A cysteine on a strand, lying between a loop isoleucine and a pair of prolines, marks this site on a PilZ domain-containing protein from Solirubrobacterales. The binder is a 79-residue minibinder. All structures here are computed rather than measured, as is every judgment that an edit raises, lowers or preserves binding.

Target sequence: MSVMAQSRAPKADVALSCILRRSVGSPIPAQTLEVGPRGMQVRSQRPLSLDETVGFELPDLGIRVCGRARVLRVDRSTVYALRFEGLPDPMIRRLHALATSRR

Starting binder: MNAEESLFGKTRREVLRRFRNLLRYIRRQTGGDPRAVRRFRRAARRAFRRLGSPWDRYQAITVAALETLEQAEREAARQ

Here is the predicted structure of the unmutated complex.
């Protein structure tokens, strides 16, 4: 069950390039599997830890959405559920529009 | 100007490049409307005055651009 299971906010099965970042080290390439206004499911090229906060960028959305997210769950090998933390409202609106248009 | 310690890998140079790219995008999307450009520059300057990491500044100028476009859309809808 995805992090969005307790929310009725729309989600879209959308494969977008995603860049995850830690305080040190190289950016981590990832790809979304689902994207919604409160979080996303990603396949990450590097292991992530539960409760870890990472920076993220979604470069393929015109004006790039970016912010911070926390790893809530390992859904399966290499696949993680991320919850956005403190994402500004204009960025949430952009993700909501994406999820609505892609349904 | 020395930026605070890089958080999540963003540098001051990357923030400045982002600003330039956002300004170009705003001009394209609004047809070079000087009110939109001025609004964006003012909001971005406020974001840069905040103490914070390059990551926070990167996000804040992106928010400034989104809000500028939303305002421009609202103004167009009133016509």
């Amino acid at each position: 069950m995805s992090v969005m299971a307790q929310s009725r906010a729309p989600k879209a099965d959308v494969a977008l390039s995603c860049i995850l970042r830690r305080s040190v080290g190289s950016p981590i390439p990832a790809q979304t599997l689902e994207v919604g206004p409160r979080g996303m499911q990603v396949r990450s090229q590097r292991p992530l830890s539960l409760d870890e906060t990472v920076g993220f960028e979604l470069p393929d959305l015109g004006i790039r959405v970016c912010g911070r997210a926390r790893v809530l769950r390992v859904d399966r090998s290499t696949v993680y559920a991320l919850r956005f933390e403190g994402l500004p409202d204009p960025m949430i609106r952009r993700l909501h529009a994406l999820a609505t248009s892609r349904r | 100007m020395n930026a605070e310690e890089s958080l999540f890998g963003k540098t001051r140079r990357e923030v400045l490049r982002r600003f330039r790219n956002l300004l170009r995008y705003i001009r394209r999307q609004t047809g070079g409307d000087p009110r939109a450009v001025r609004r964006f520059r003012r909001a971005a300057r406020r974001a840069f005055r905040r103490l914070g990491s390059p990551w926070d500044r990167y996000q804040a100028i992106t928010v400034a651009a989104l809000e500028t476009l939303e305002q421009a859309e609202r103004e167009a809808a009133r016509q």

Target residues are labelled as such; all others belong to the binder. At the start, helix 3 lies across target Cys66, Ile63, Pro88 and Pro90. Helix 1 reaches target Ile63 and Arg64, and Phe8, in the N-terminal loop, rests near target Arg21 and Arg22. Each variant is built on the best design so far, the incumbent, and compared with it.

Together, p.Leu7Ser, p.Gly9Leu, p.Leu66Tyr and p.Glu70Val produce weaker predicted binding. The two loop positions only graze the target before and after. In helix 3, Tyr66 keeps the leucine's packing and adds a hydrogen bond to the backbone of target Ile63, but Val70 gives up the salt bridge to target Arg93. That lost charge pair is a plausible cause, though no edit is isolated.

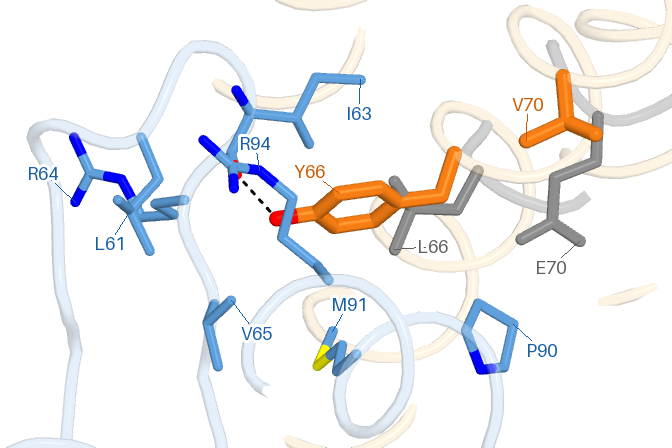
p.Leu66Tyr and p.Glu70Val near target Ile63, Pro90, Met91 and Arg94, with old side chains gray, new ones orange and target residues blue. Here and below, any dashes link polar atoms that lie close in one sampled model; a bond that most other predictions lack is treated as absent in the text.

With p.Val63His installed, the binder is expected to be far inferior. Histidine meets target Pro88 and Pro90 as valine does, while Gln59, a turn away in helix 3, loses its packing on target Pro88. The larger, polar ring may fit poorly against the rigid prolines.

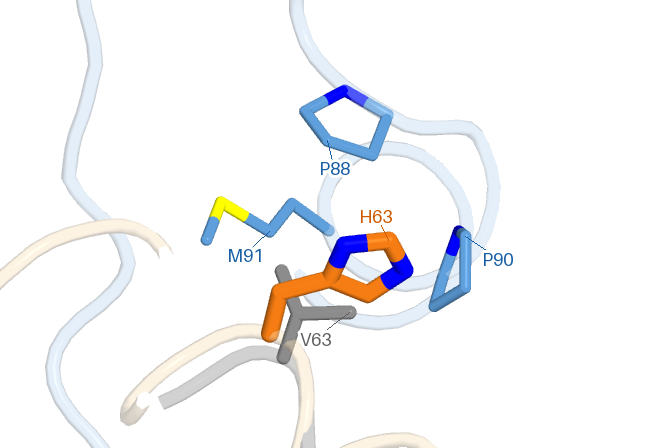
p.Val63His beside target Pro88, Pro90 and Met91.

With p.Leu66Met, the binder likely ranks above the incumbent, and the edit is carried forward. Both side chains pack on target Ile63, Pro90, Met91 and Arg94, so the contacts do not explain the gain. Flexible, unbranched methionine may settle more comfortably into this largely nonpolar patch.

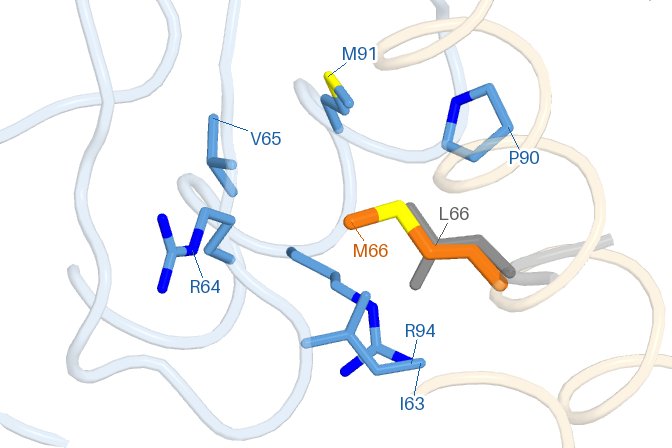
p.Leu66Met among target Ile63, Pro90, Met91 and Arg94.

Predicted binding rises given p.Thr62Asn, which joins the incumbent. In helix 3, threonine packs on target Met91, whereas asparagine lies against target Ile63 and Arg64 and hydrogen-bonds to the latter's backbone. Nearby, Ala65 gains contact with target Ile63, and Tyr25 with target Gly62. A closer seat against this target loop may account for the improvement.

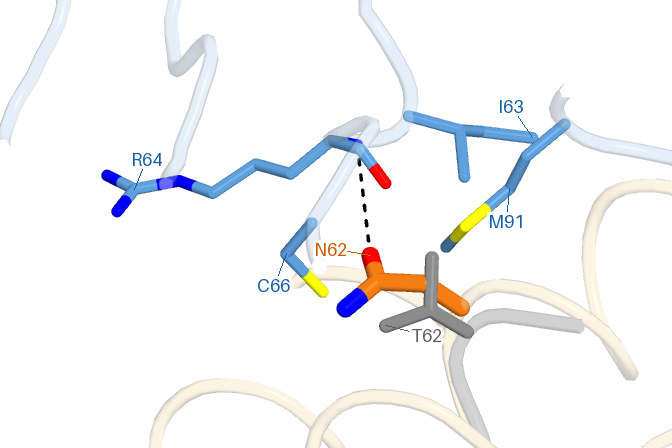
p.Thr62Asn with target Ile63, Arg64, Cys66 and Met91.

Four changes are made to the binder: p.Phe8Glu, p.Lys10Glu, p.Tyr25Gly and p.Glu70Pro. The computed outcome is a steep decline, with no reliable placement on the target. The edits remove an aromatic ring from target Val54 and Gly55, reverse the charge paired with target Glu57, strip a side chain from target Ile63 and remove a partner of target Arg93. Glycine and proline also tend to weaken helices, so there are many possible causes.

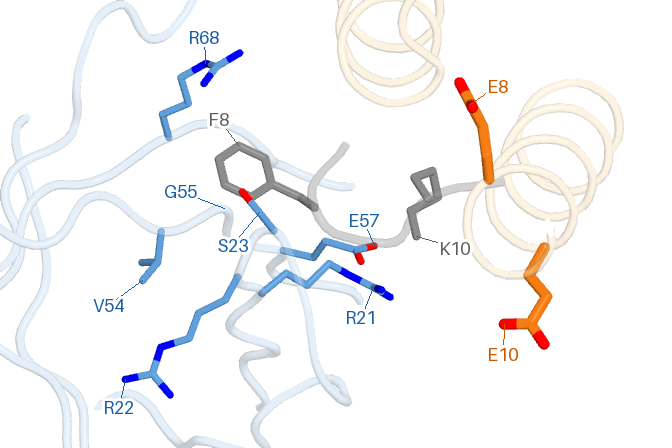
p.Phe8Glu and p.Lys10Glu, laid onto the earlier design's pose, near target Arg21, Val54, Gly55 and Glu57.

The combination of p.Arg18Trp, p.Gln59Thr, p.Asn62Phe and p.Ala65Tyr is predicted to destabilize the complex severely. No trustworthy arrangement emerges. In the incumbent, Gln59 and Asn62 hydrogen-bond to the backbone at target Cys66 and Arg64; threonine is probably too short to do so, and phenylalanine's ring cannot. Three new aromatics around target Ile63 and Arg64 may also crowd the interface.

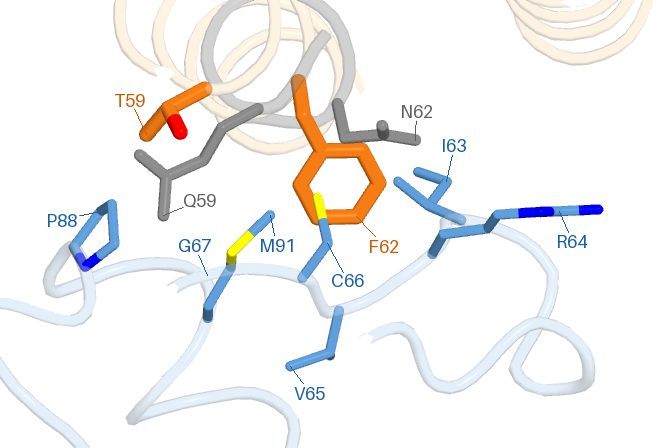
p.Asn62Phe and p.Gln59Thr, laid onto the earlier design's pose, near target Ile63, Arg64, Cys66 and Pro88.

What p.Trp55Ser produces in the model is weaker binding. The tryptophan, early in helix 3, covers target Arg21, Gly55, Glu57 and Gly67, while serine makes no lasting contact. Glycines leave a strand's surface open to a broad, flat ring, and losing that cover probably explains the drop. Phe8 also shifts off target Arg21 and Val54.

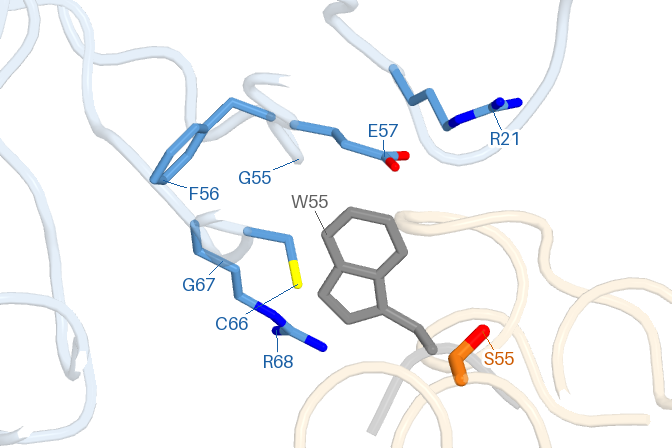
p.Trp55Ser over target Arg21, Gly55, Glu57 and Gly67.

With p.Glu5Arg, p.Arg18Glu, p.Tyr25Lys and p.Val63Ala installed, the binder is predicted to be superior, and all four are carried forward. Position 5 has no steady contact either way. In helix 1, Glu18 replaces a like-charge encounter with target Arg64 by a salt bridge, and Lys25 trades the tyrosine's packing for a hydrogen bond to the backbone of target Gly62.

Ala63 keeps target Pro88 but lets go of target Pro90 and Met91, while Trp55 gains packing on target Phe56 and Cys66 and a hydrogen bond to the backbone of target Gly67. Relieved repulsion and a closer approach of helix 3 are both plausible, but no single edit can be credited.

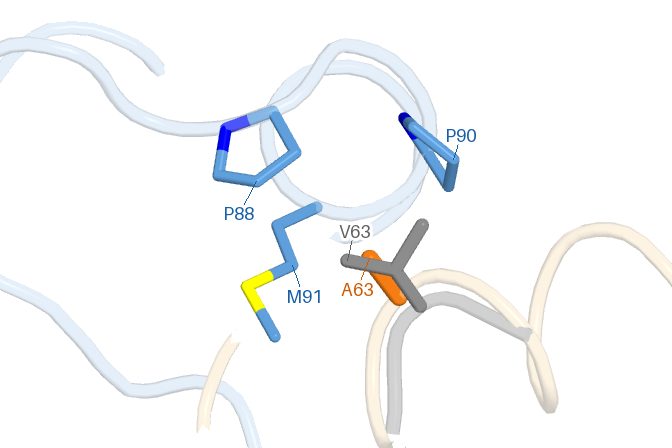
p.Val63Ala beside target Pro88, Pro90 and Met91.

With p.Asn62Leu, the binder likely ranks alongside the incumbent, which stays. By now Asn62 packs on target Ile63 and Arg64 without its earlier hydrogen bond. Leucine extends that packing to target Cys66 and Met91, but the Glu18 salt bridge and the Lys25 hydrogen bond disappear. Gains and losses may cancel, and an amide seems unnecessary here.

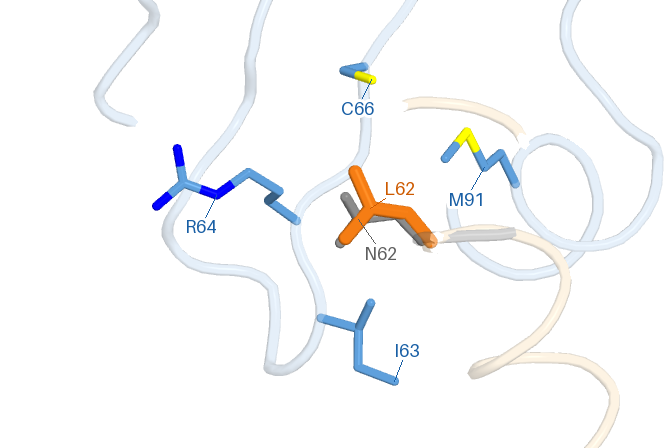
p.Asn62Leu with target Ile63, Arg64, Cys66 and Met91.

Modelled binding drops sharply given p.Glu18Asp, p.Lys25Met, p.Glu67Ile and p.Glu70Arg. The binder finds no dependable position. Aspartate shortens the reach toward target Arg64, and methionine cannot donate the hydrogen bond to target Gly62. In helix 3, both glutamates paired with target Arg93 are gone, one replaced by a positive charge. Repulsion there is a reasonable but unisolated suspect.

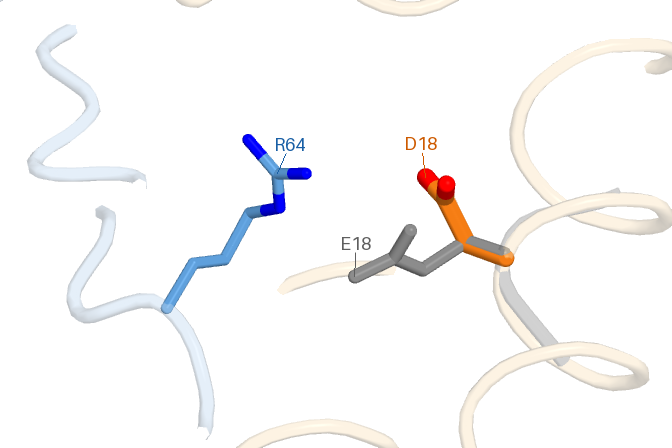
p.Glu18Asp, laid onto the earlier design's pose, beside target Arg64.

A single change is made: p.Gln59His. The predicted result for binding is a large decline. Histidine keeps the hydrogen bond to the backbone of target Cys66 and the packing on target Cys66, Pro88 and Met91, and adds target Gly67. Trp55, however, loses its hydrogen bond to target Gly67. A rigid ring may disturb this snug spot, though the contacts hardly explain so large an effect.

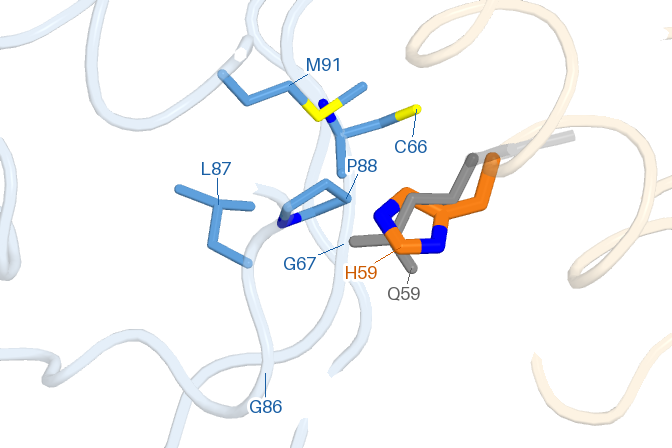
p.Gln59His among target Cys66, Gly67, Pro88 and Met91.

Combining p.Phe8Trp, p.Ala63His, p.Ala65Glu and p.Met66Ile greatly destabilizes the computed complex. No credible bound structure remains to inspect. Histidine at 63 is already unfavorable alone in an earlier background, making it a suspect. The other edits enlarge the loop's ring, put a charge against target Ile63 and swap flexible methionine for a branched side chain.

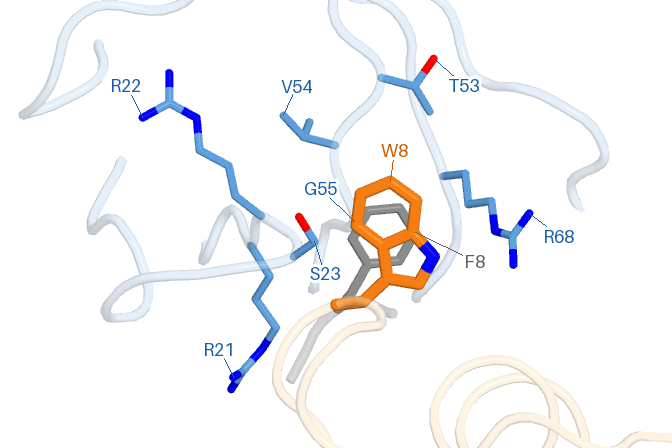
p.Phe8Trp near target Arg21, Arg22, Val54, Gly55 and Arg68.

What p.Leu69Ile yields is essentially unaltered predicted binding, and the incumbent stands. Leucine, late in helix 3, packs on target Ile63, which isoleucine only brushes. That contact appears to contribute little.

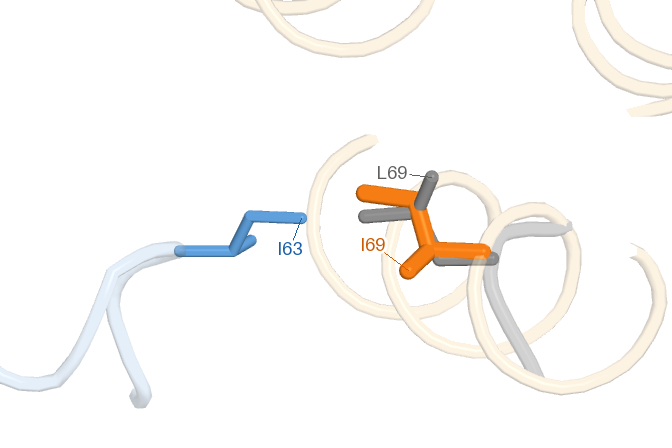
p.Leu69Ile beside target Ile63.

With p.Glu18Thr in place, the binder is expected to be about equivalent, and glutamate stays. Threonine loses the salt bridge to target Arg64, and Tyr58 and Asn62 stop packing on that arginine, while Lys25 gains target Ile63. The bridge therefore looks dispensable. If position 18 contributes to the earlier gain, removing the positive charge may be what matters.

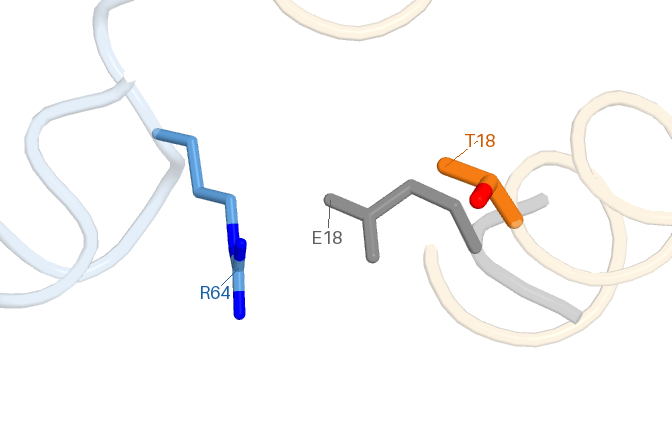
p.Glu18Thr beside target Arg64.

With p.Leu69Ala, the binder probably ranks level with the incumbent, and the edit is not kept. Alanine scarcely reaches target Ile63, and Asn62 picks up target Cys66. Tolerance of so small a side chain supports reading position 69 as peripheral.

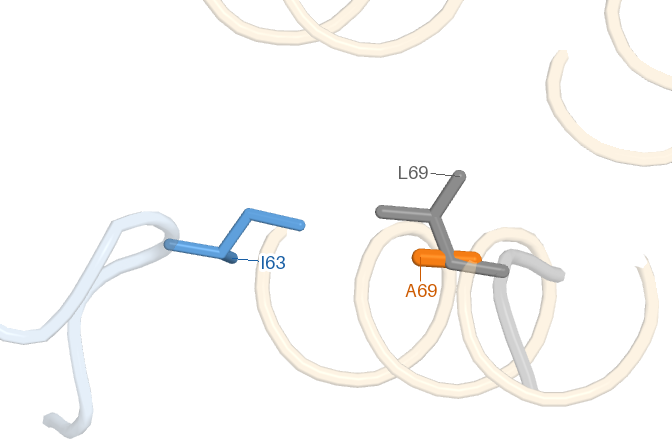
p.Leu69Ala beside target Ile63.

Computed binding stays about level given p.Leu22Lys, so leucine remains. This helix 1 position packs on target Ile63 either way, presumably through the lysine's hydrocarbon stem. The new charge sits near target Arg64 at no evident net cost, perhaps because it can reach solvent.

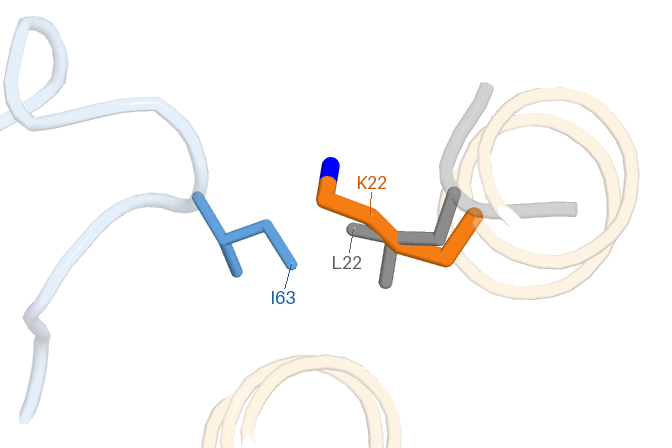
p.Leu22Lys beside target Ile63.

The binder is changed by p.Asn62Arg, and the modelled outcome for binding is a decline. Arginine keeps the packing on target Ile63 and Arg64, adds target Cys66 and forms a salt bridge with target Glu57, but brings its charge close to target Arg64. The Glu18 and Lys25 polar contacts vanish, as they do with the tolerated Leu62, so the charge or length of arginine is the likelier cause. Tyr58 also loses its packing on target Glu57.

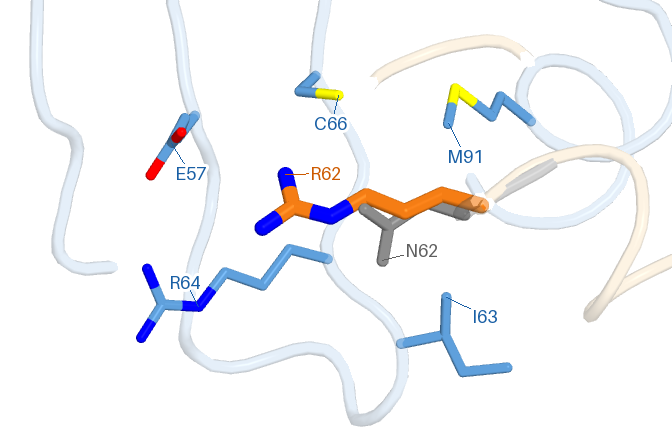
p.Asn62Arg among target Glu57, Ile63, Arg64 and Cys66.

In the prediction, p.Leu7Gln leaves the stability of the complex about unchanged, and it is not adopted. Leucine only skims target Arg22, Ser23 and Arg68, whereas glutamine hydrogen-bonds to target Arg68. Such a bond from a loop may gain little over bonding to water.

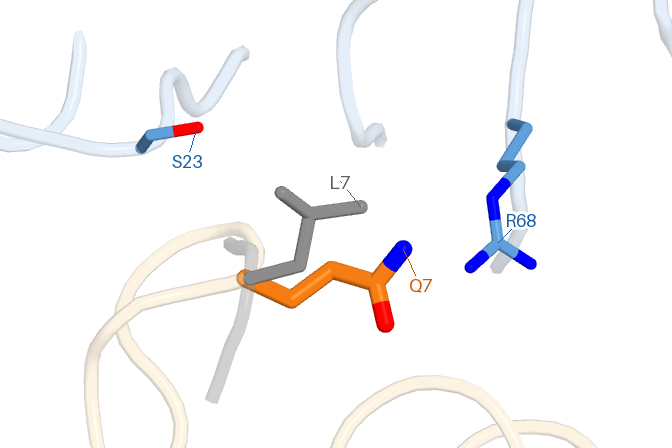
p.Leu7Gln near target Ser23 and Arg68.

What p.Phe8Leu, p.Gln59Leu, p.Met66Gln and p.Leu69Phe produce together is weaker predicted binding. Leu8 retains only target Arg22 and Gly55. Leu59 loses the backbone hydrogen bond to target Cys66 and the packing on target Pro88 and Met91. Gln66 leaves target Ile63, Val65 and Met91, touching target Pro90 and Arg94, while Phe69 still meets target Ile63. Trp55 also loses its bond to target Gly67. The interface thins in several places, and the blame cannot be apportioned.

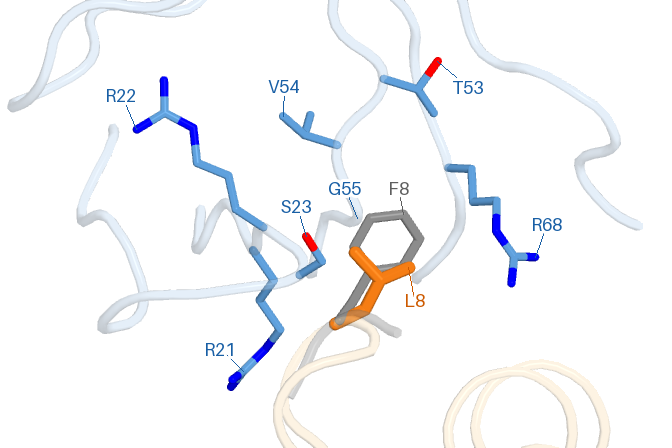
p.Phe8Leu near target Arg21, Arg22, Val54, Gly55 and Arg68.

The best design overall carries p.Glu5Arg, p.Arg18Glu, p.Tyr25Lys, p.Thr62Asn, p.Val63Ala and p.Leu66Met. It is predicted to bind far better than the starting binder, with a confidently modelled interface.

Final binder: MNAERSLFGKTRREVLREFRNLLRKIRRQTGGDPRAVRRFRRAARRAFRRLGSPWDRYQAINAAAMETLEQAEREAARQ

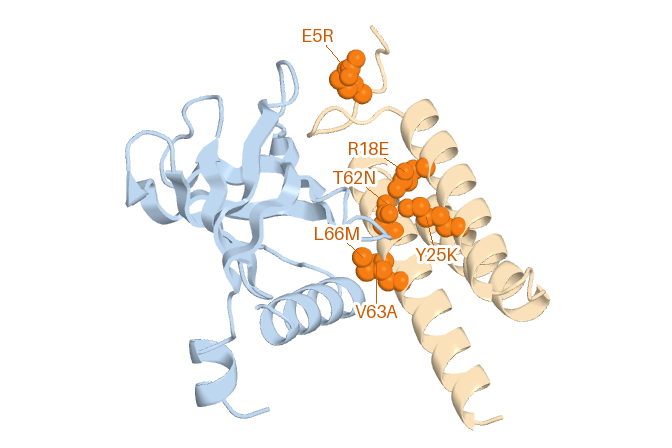
The whole final complex, with the target pale blue, the binder pale orange and side chains that differ from the start as orange spheres.

The predictions favor an interface carried by helix 3: a broad aromatic at 55 over target Gly55 and Gly67, glutamine at 59 bonding to the backbone of target Cys66, and methionine at 66 between target Ile63 and Met91. Position 62 suits a medium-sized, uncharged residue such as asparagine or leucine, and position 63 a small nonpolar one against target Pro88. Tyr58 and Asp56 keep their polar contacts in the best design but are never varied.

On weaker evidence, from combined edits, the predictions also favor phenylalanine at 8, glutamates at 67 and 70 facing target Arg93, and an acidic or neutral residue at 18. Positions 7, 22 and 69 tolerate the single substitutions tried. The choices to avoid are histidine at 59 or 63, arginine at 62 and a small residue at 55. An added hydrogen bond or salt bridge does not by itself improve predicted binding at this site.